Shaping a minibinder for a PadR family regulator

A tyrosine on one of the target's helices was the landmark of this site, with a proline beside it and several arginines and lysines nearby. The target was a bacterial DNA-binding transcriptional regulator of the PadR family, and the binder was a helical protein of 70 residues. All structures and binding outcomes here were computed predictions, and none was measured in an experiment.

Target sequence: MDKLFQSLLTELRRGSLTLAVLSQLWDQKYGYSLVQSLDQLGISIEQNTLYPLLRRLEKQGLVTSTWDTSENRPRKYYQLSQYGQEVYHQLKKEWIDQTEKLNKVLNKGDVEDEFS

Starting binder sequence: PSLEEQVLQVIKEFFGDPNGTKEELLDKLREVLVQFTEDSIELVADIIMDSGSMSPEKVADIVMKVLAQQ

A model of the two together, with the target as the first chain:
Amino acid sequence: MDKLFQSLLTELRRGSLTLAVLSQLWDQKYGYSLVQSLDQLGISIEQNTLYPLLRRLEKQGLVTSTWDTSENRPRKYYQLSQYGQEVYHQLKKEWIDQTEKLNKVLNKGDVEDEFS
Amino acid sequence: PSLEEQVLQVIKEFFGDPNGTKEELLDKLREVLVQFTEDSIELVADIIMDSGSMSPEKVADIVMKVLAQQ
């Protein structure tokens, strides 16, 4: 698998990873717990991809972070902000709509290739 | 010492100090990561602090991969 394909695959995944991450932050989670939660759903994400994404989402106001001092070592947890919840609902709707349209295009192409 | 060795040392010192603070960690990271933005340095600090029970070596590997993306 060459560099061009890997680059295109990264582009293909970017939007869905953002939405998947947001979907898991209705309840507060540590970054490591978020990796595990997504992995259990069949969505693999490396920590070196996740942490920069979380920081970007925080800067955009979609995610808030708070220190949890209830354990021996303080840990940072993440949760959707109120604005993030509103944006997530709109993004989910747009994703479902655009995916439905795209699937119709892809299925049309598959049928034409099959009978060509 | 390589940048990775310097980062690893910072992580080991932080893990070994039960009274260590985020500001102390940031100060040490600023000394090592002189070519990086404050935003990148804060990101590295967040990774180190959210590392759970991971070994210092594994945390350093993640940090170096993130820094290569910066």

In the starting design, binder helix 3 laid Leu43, Ile47 and Asp50 against that tyrosine, Tyr51, while its Asp39, Glu42 and Asp46 formed salt bridges with the target's basic patch of Arg55, Lys59 and Lys76. Helix 4 rested on target Gln47, Asn48 and Pro52. Every change was made in the binder, and each mutant was built from and compared with the current lead, initially this design.

The first mutant changed leucine 43 to tyrosine and aspartate 50 to proline. Against the current lead, it lost heavily on predicted affinity. Leu43 had touched target Tyr51, Pro52 and Arg55, and Asp50 had hydrogen bonded to target Tyr51 and the backbone of Gly31 and Tyr32. The mutant could not be placed reliably. Proline lacks the carboxylate for those bonds and may have distorted helix 3, though the tyrosine could also have contributed.

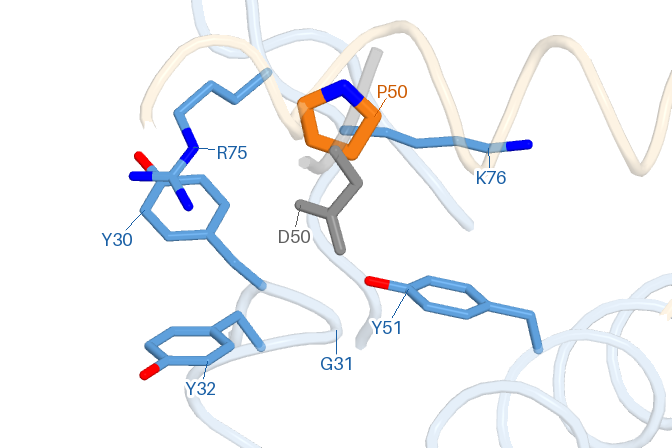
Aspartate 50 to proline, overlaid on the earlier pose near target Gly31, Tyr32 and Tyr51, with the old side chain gray, the new one orange and target residues blue. In every panel, a dashed line is a polar contact in that particular model; a bond that most other predictions lack is treated as absent in the text.

For predicted binding, changing methionine 49 to glutamate and aspartate 50 to glutamate was harmful. On helix 3, Glu49 still met target Trp67, but put a charge against its ring. Glu50 kept the bond to target Gly31 and reached Tyr78, giving up the bonds to Tyr32 and Tyr51. Binder Gln69 also lost its bonds to target Asn48. The longer acid may have fitted less neatly, but its effect was not separated from that of Glu49.

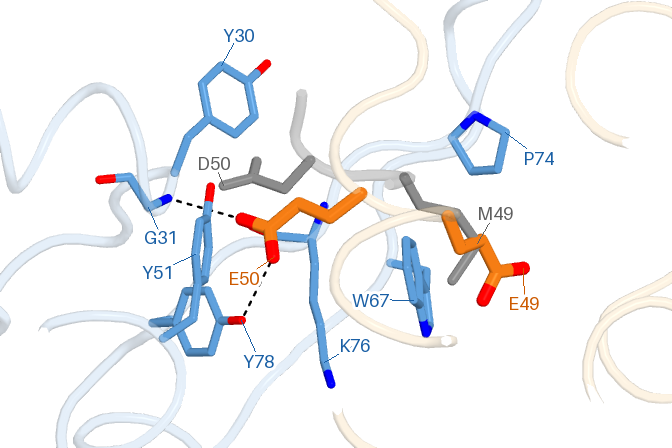
Aspartate 50 to glutamate and methionine 49 to glutamate, with target Gly31, Tyr51, Trp67 and Tyr78.

Combining leucine 43 to tyrosine with aspartate 50 to glutamate appeared to impair modelled binding severely. No dependable pose emerged. Both changes enlarged side chains that had lain against target Tyr51, so crowding was a plausible cause.

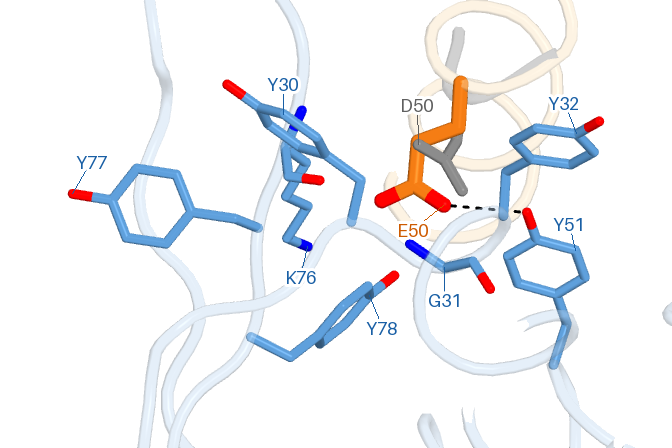
Aspartate 50 to glutamate, with target Gly31, Tyr32, Tyr51 and Tyr78.

Against the current lead, the lysine 65 to phenylalanine mutant lost on predicted affinity. Lys65, on helix 4, had leaned on target Asn48. A rigid ring may have suited that small polar residue less well than a flexible chain did, but the new contacts were too uncertain to tell.

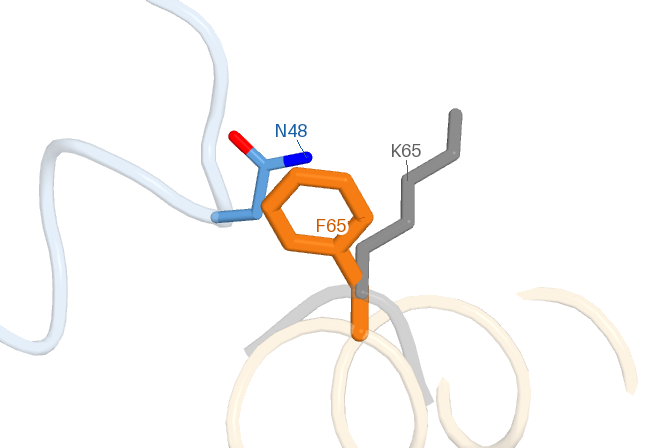
Lysine 65 to phenylalanine beside target Asn48.

For computed binding, lysine 65 to methionine with valine 66 to leucine was detrimental. Both original residues had touched target Asn48, and Val66 had also met Pro52. The mutant had no trustworthy placement, which left open whether the lost charge or the longer leucine mattered.

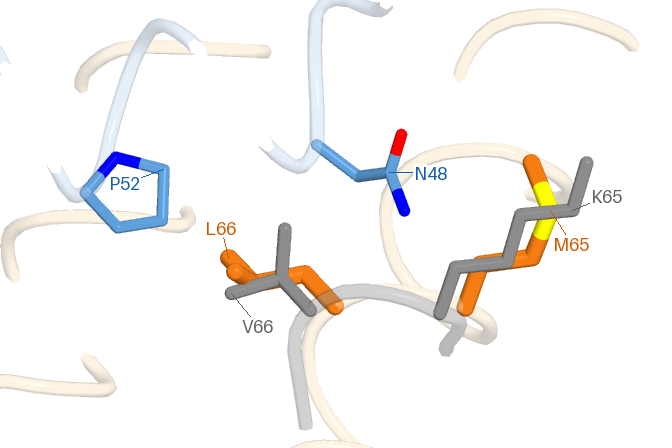
Valine 66 to leucine and lysine 65 to methionine, with target Asn48 and Pro52.

Changing glycine 20 to methionine and serine 53 to histidine appeared to improve predicted binding greatly. Both positions lay in loops and had made no steady contact with the target. Met20 still made none, but His53 settled against target Tyr32, a suitable partner for its flat ring. Binder Asp50 gained a salt bridge to target Arg75, and binder Asp39 packed against Lys59. Binder Phe14 replaced Phe15 against target Arg73, while Gln69 lost its bond to the side chain of target Asn48. The histidine offered the more visible explanation, but neither change was tested alone. Both were carried forward in the new lead.

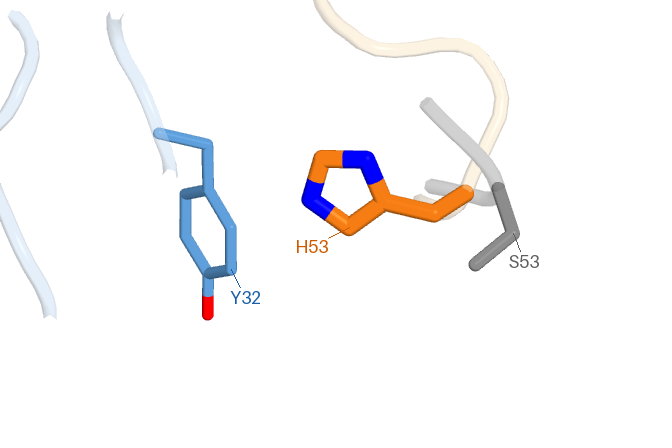
Serine 53 to histidine beside target Tyr32.

The next mutant changed phenylalanine 15 to aspartate and leucine 43 to proline, and it lost to the current lead on predicted affinity. On helix 1, Phe15 had only grazed target Arg73, whereas Asp15 formed a salt bridge with it. Pro43 kept the contacts with target Tyr51 and Pro52 and added Arg55, but binder Asp46 lost its bridge to that arginine. Strain from a proline within helix 3 may have outweighed the added contacts.

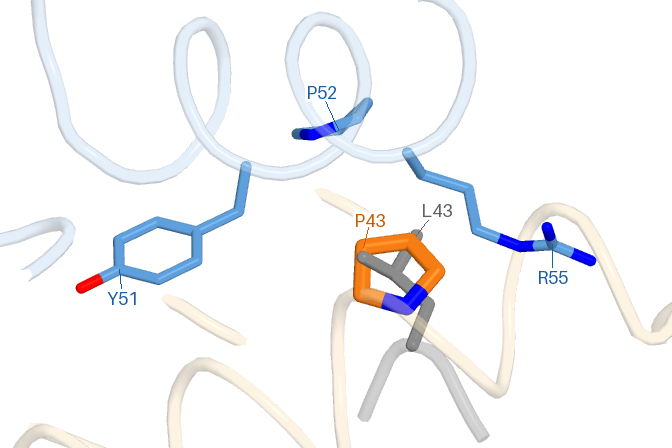
Leucine 43 to proline, with target Tyr51, Pro52 and Arg55.

For modelled binding, serine 51 to lysine with methionine 54 to tyrosine was harmful. In the loop after helix 3, binder Ser51 had brushed target Gln47 and Tyr51, and the lysine found no steady partner. Tyr54 kept methionine's contact with target Gln47 and added Tyr32. These contacts did not readily explain the loss.

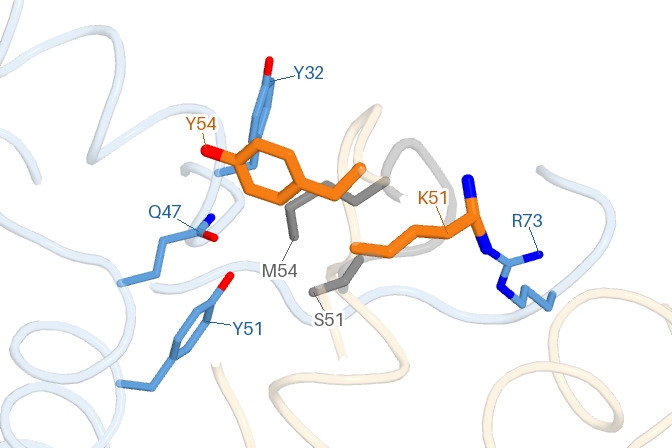
Serine 51 to lysine and methionine 54 to tyrosine, with target Tyr32, Gln47, Tyr51 and Arg73.

Changing aspartate 39 to glutamate and aspartate 50 to phenylalanine appeared to weaken predicted binding sharply. Glu39 preserved the salt bridges to target Arg55 and Lys59. Phe50 lay among target Tyr30, Gly31, Tyr51, Leu54 and Tyr78, but gave up the hydrogen bonds to Tyr32 and Tyr51 and the bridge to Arg75. Binder Leu43 also left target Tyr51, and binder Asp46 came near the like charge of target Glu58. The ring may have displaced helix 3, with its broad packing a poor substitute for the polar bonds.

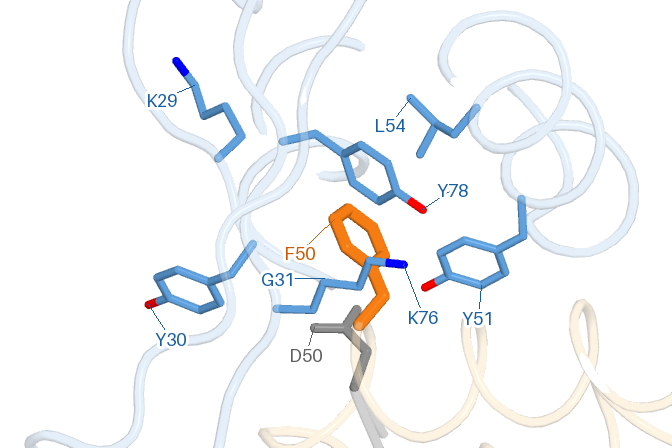
Aspartate 50 to phenylalanine among target Tyr30, Gly31, Tyr51, Leu54 and Tyr78.

Against the current lead, the mutant with leucine 43 to lysine and lysine 65 to arginine fell far behind on predicted affinity. Its position on the target was unresolved. Arginine preserved the charge beside target Asn48, so suspicion fell more on Lys43, which put a positive charge where leucine had covered target Tyr51 and Pro52, close to Arg55.

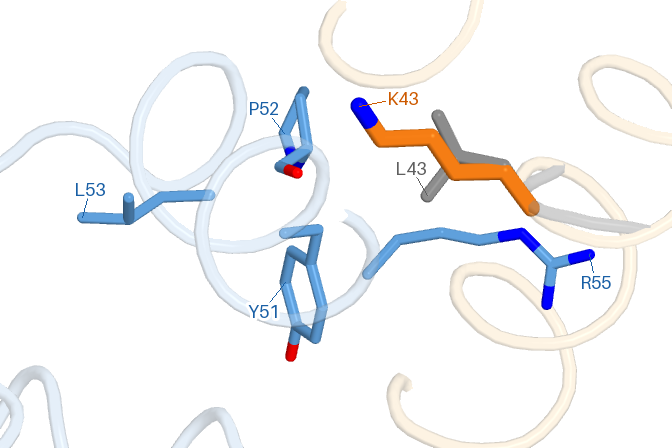
Leucine 43 to lysine, overlaid on the earlier pose, with target Tyr51, Pro52 and Arg55.

For predicted binding, lysine 22 to methionine alone was very harmful in this lead. Lys22, on helix 2, had rested on target Trp67, and the mutant yielded no convincing complex. Methionine can ordinarily lie against a tryptophan too, so that contact did not explain the result.

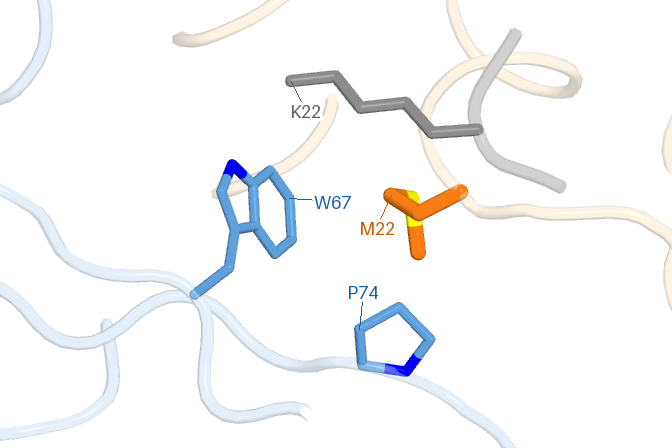
Lysine 22 to methionine, overlaid on the earlier pose, with target Trp67 and Pro74.

Changing aspartate 39 to arginine appeared to impair computed binding greatly. Asp39 had paired with both Arg55 and Lys59 of the target. Although the mutant could not be positioned with confidence, a natural inference was that reversing the charge had turned attraction into repulsion.

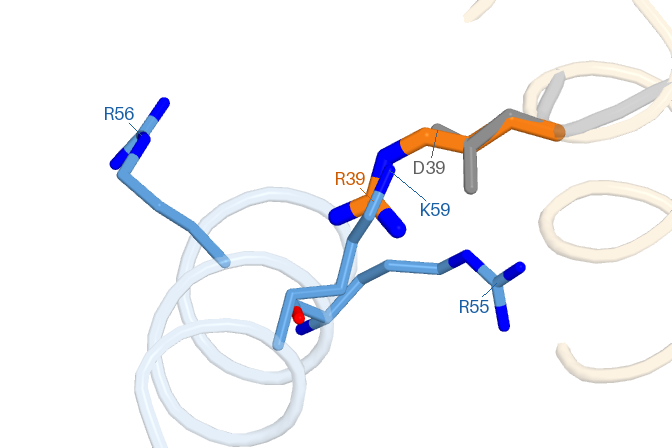
Aspartate 39 to arginine, overlaid on the earlier pose, with target Arg55, Arg56 and Lys59.

Against the current lead, the isoleucine 62 to leucine mutant tied on predicted affinity. Either side chain reached from helix 4 to target Gln47 and Asn48, and binder Gln69 regained a hydrogen bond to Asn48. The position seemed to tolerate a differently branched residue of the same size. The lead kept its isoleucine.

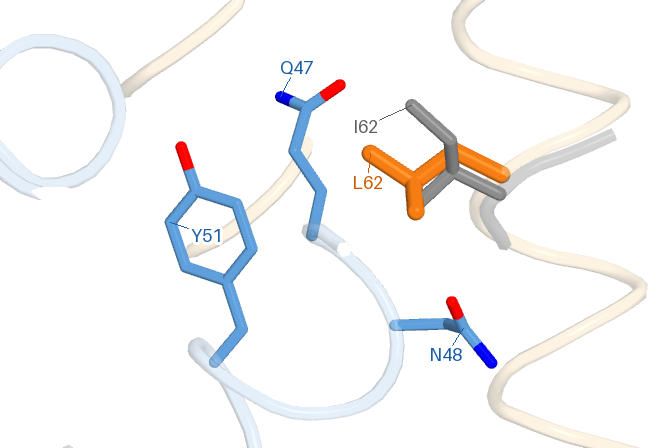
Isoleucine 62 to leucine, with target Gln47, Asn48 and Tyr51.

For modelled binding, aspartate 50 to threonine with glutamine 69 to phenylalanine was highly damaging. No reliable arrangement was found. Uncharged threonine could not replace the salt bridge to target Arg75, and phenylalanine lacked the amide of Gln69, which had bonded to the backbone of target Asn48. Either loss could have contributed.

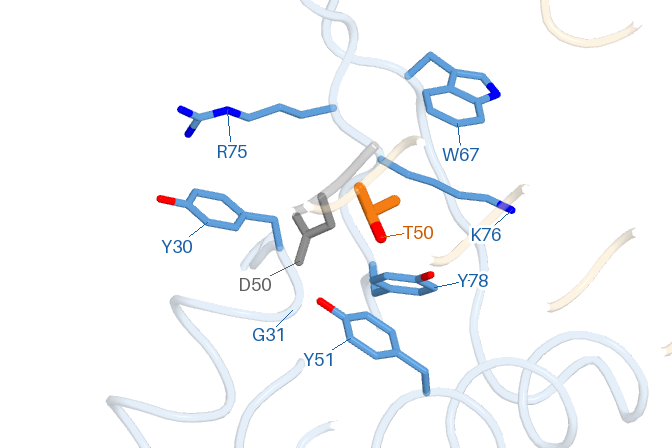
Aspartate 50 to threonine, with target Gly31, Tyr51 and Arg75.

Changing lysine 65 to tyrosine and valine 66 to tyrosine appeared to impair predicted binding severely. The mutant's contacts remained uncertain, but two adjacent rings may have been too bulky where helix 4 had approached target Asn48 and Pro52.

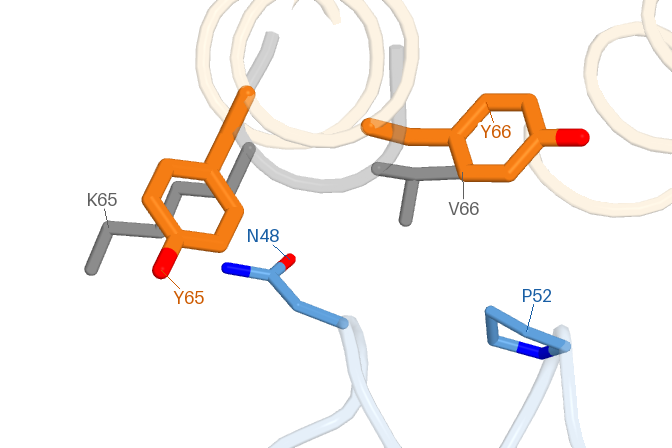
Valine 66 to tyrosine and lysine 65 to tyrosine, with target Asn48 and Pro52.

Against the current lead, the mutant with phenylalanine 14 to tyrosine and glutamate 31 to arginine won on predicted affinity. Tyr14, on helix 1, kept phenylalanine's packing and backbone hydrogen bond with target Arg73, whose flat charged group suits an aromatic neighbour. Binder position 31, on helix 2, had no lasting target contact before or after. The contacts therefore did not account for the gain, and neither change could be credited alone. Both passed into the new lead.

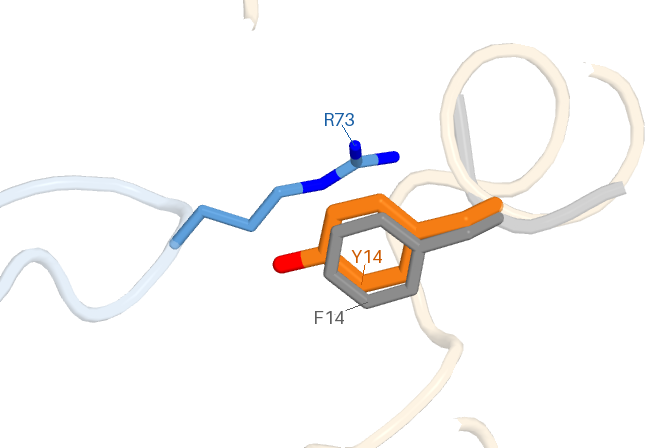
Phenylalanine 14 to tyrosine beside target Arg73.

Lysine 22 to methionine was then tried on this lead, and for predicted binding it was beneficial. Met22 lay against target Trp67 as lysine had, while the backbone of binder Asp17 lost a hydrogen bond to target Arg73. A simple preference for a nonpolar side chain could not explain this, since the same change had fared very badly before the binder acquired Tyr14 and Arg31. Its effect seemed to depend on the surrounding sequence, in a way the contacts did not reveal. This mutant became the current lead.

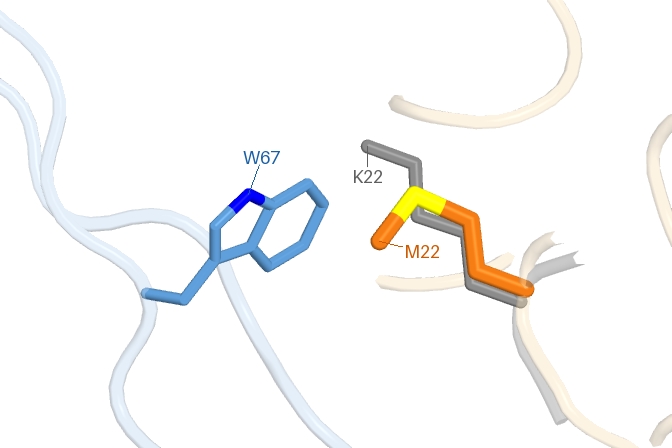
Lysine 22 to methionine beside target Trp67.

Changing threonine 37 to serine and aspartate 46 to glutamate appeared to have essentially no effect on predicted binding. Loop position 37 had no steady target partner in either form. Glu46 retained the bridges to target Arg55 and Lys76 and also touched Trp67, suggesting that those long, flexible basic side chains could accommodate either acid. Neither change was kept.

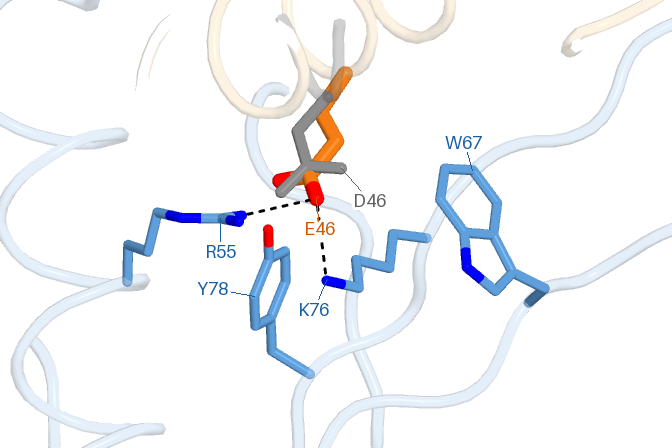
Aspartate 46 to glutamate, with target Arg55, Trp67, Lys76 and Tyr78.

Against the current lead, the mutant with phenylalanine 15 to tryptophan and glutamine 69 to valine roughly tied on predicted affinity. Trp15 lay against target Arg73, to which Phe15 had offered a backbone hydrogen bond, and binder Asp17 recovered its own backbone bond there. Val69 gave up glutamine's bond to target Asn48. The effects may have cancelled or both been small, and the lead stayed as it was.

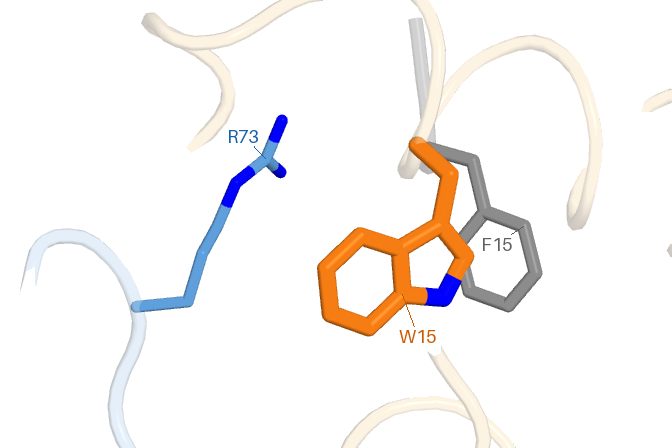
Phenylalanine 15 to tryptophan beside target Arg73.

The best design overall thus carried phenylalanine 14 to tyrosine, glycine 20 to methionine, lysine 22 to methionine, glutamate 31 to arginine and serine 53 to histidine. It ranked far above the start in predicted binding, and its interface was modelled with confidence.

Final binder sequence: PSLEEQVLQVIKEYFGDPNMTMEELLDKLRRVLVQFTEDSIELVADIIMDSGHMSPEKVADIVMKVLAQQ

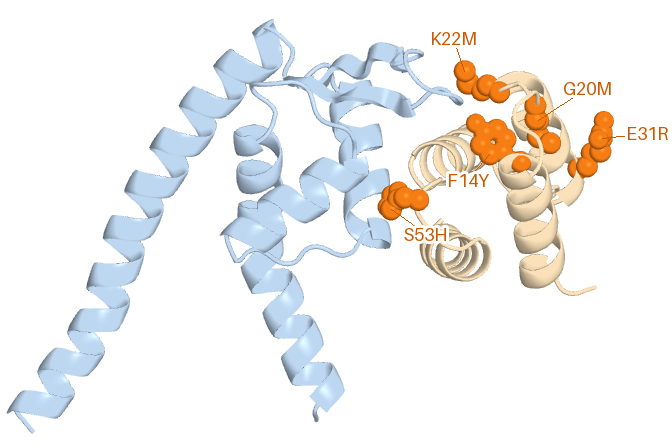
The whole final complex, with the target pale blue, the binder pale orange and the side chains that differ from the start as orange spheres.

Taken together, the predictions favored an acidic helix 3 with nonpolar side chains between its charges. Binder Asp39, Glu42 and Asp46 matched the target's Arg55, Lys59 and Lys76 patch, and glutamate seemed acceptable at 46. Binder Leu43 and Ile47 covered target Tyr51, and binder Met49 met Trp67. Asp50 linked target Tyr32, Tyr51 and Arg75. Every mutant that replaced Leu43 or Asp50 fared worse, although each carried a second change.

Around that core, the predictions favored rings at binder positions 14 and 53, facing target Arg73 and Tyr32, with the caution that Tyr14 arrived with Arg31 and His53 with Met20. Methionine at binder position 22 was favored only once Tyr14 and Arg31 were present. Helix 4 did best with isoleucine or leucine at 62, lysine at 65 and a compact valine at 66. The predictions argued against positive charge at 39 and, less directly, at 43, against proline within helix 3 or any of the tested substitutes for Asp50, and against bulky rings at 43, 65 and 66.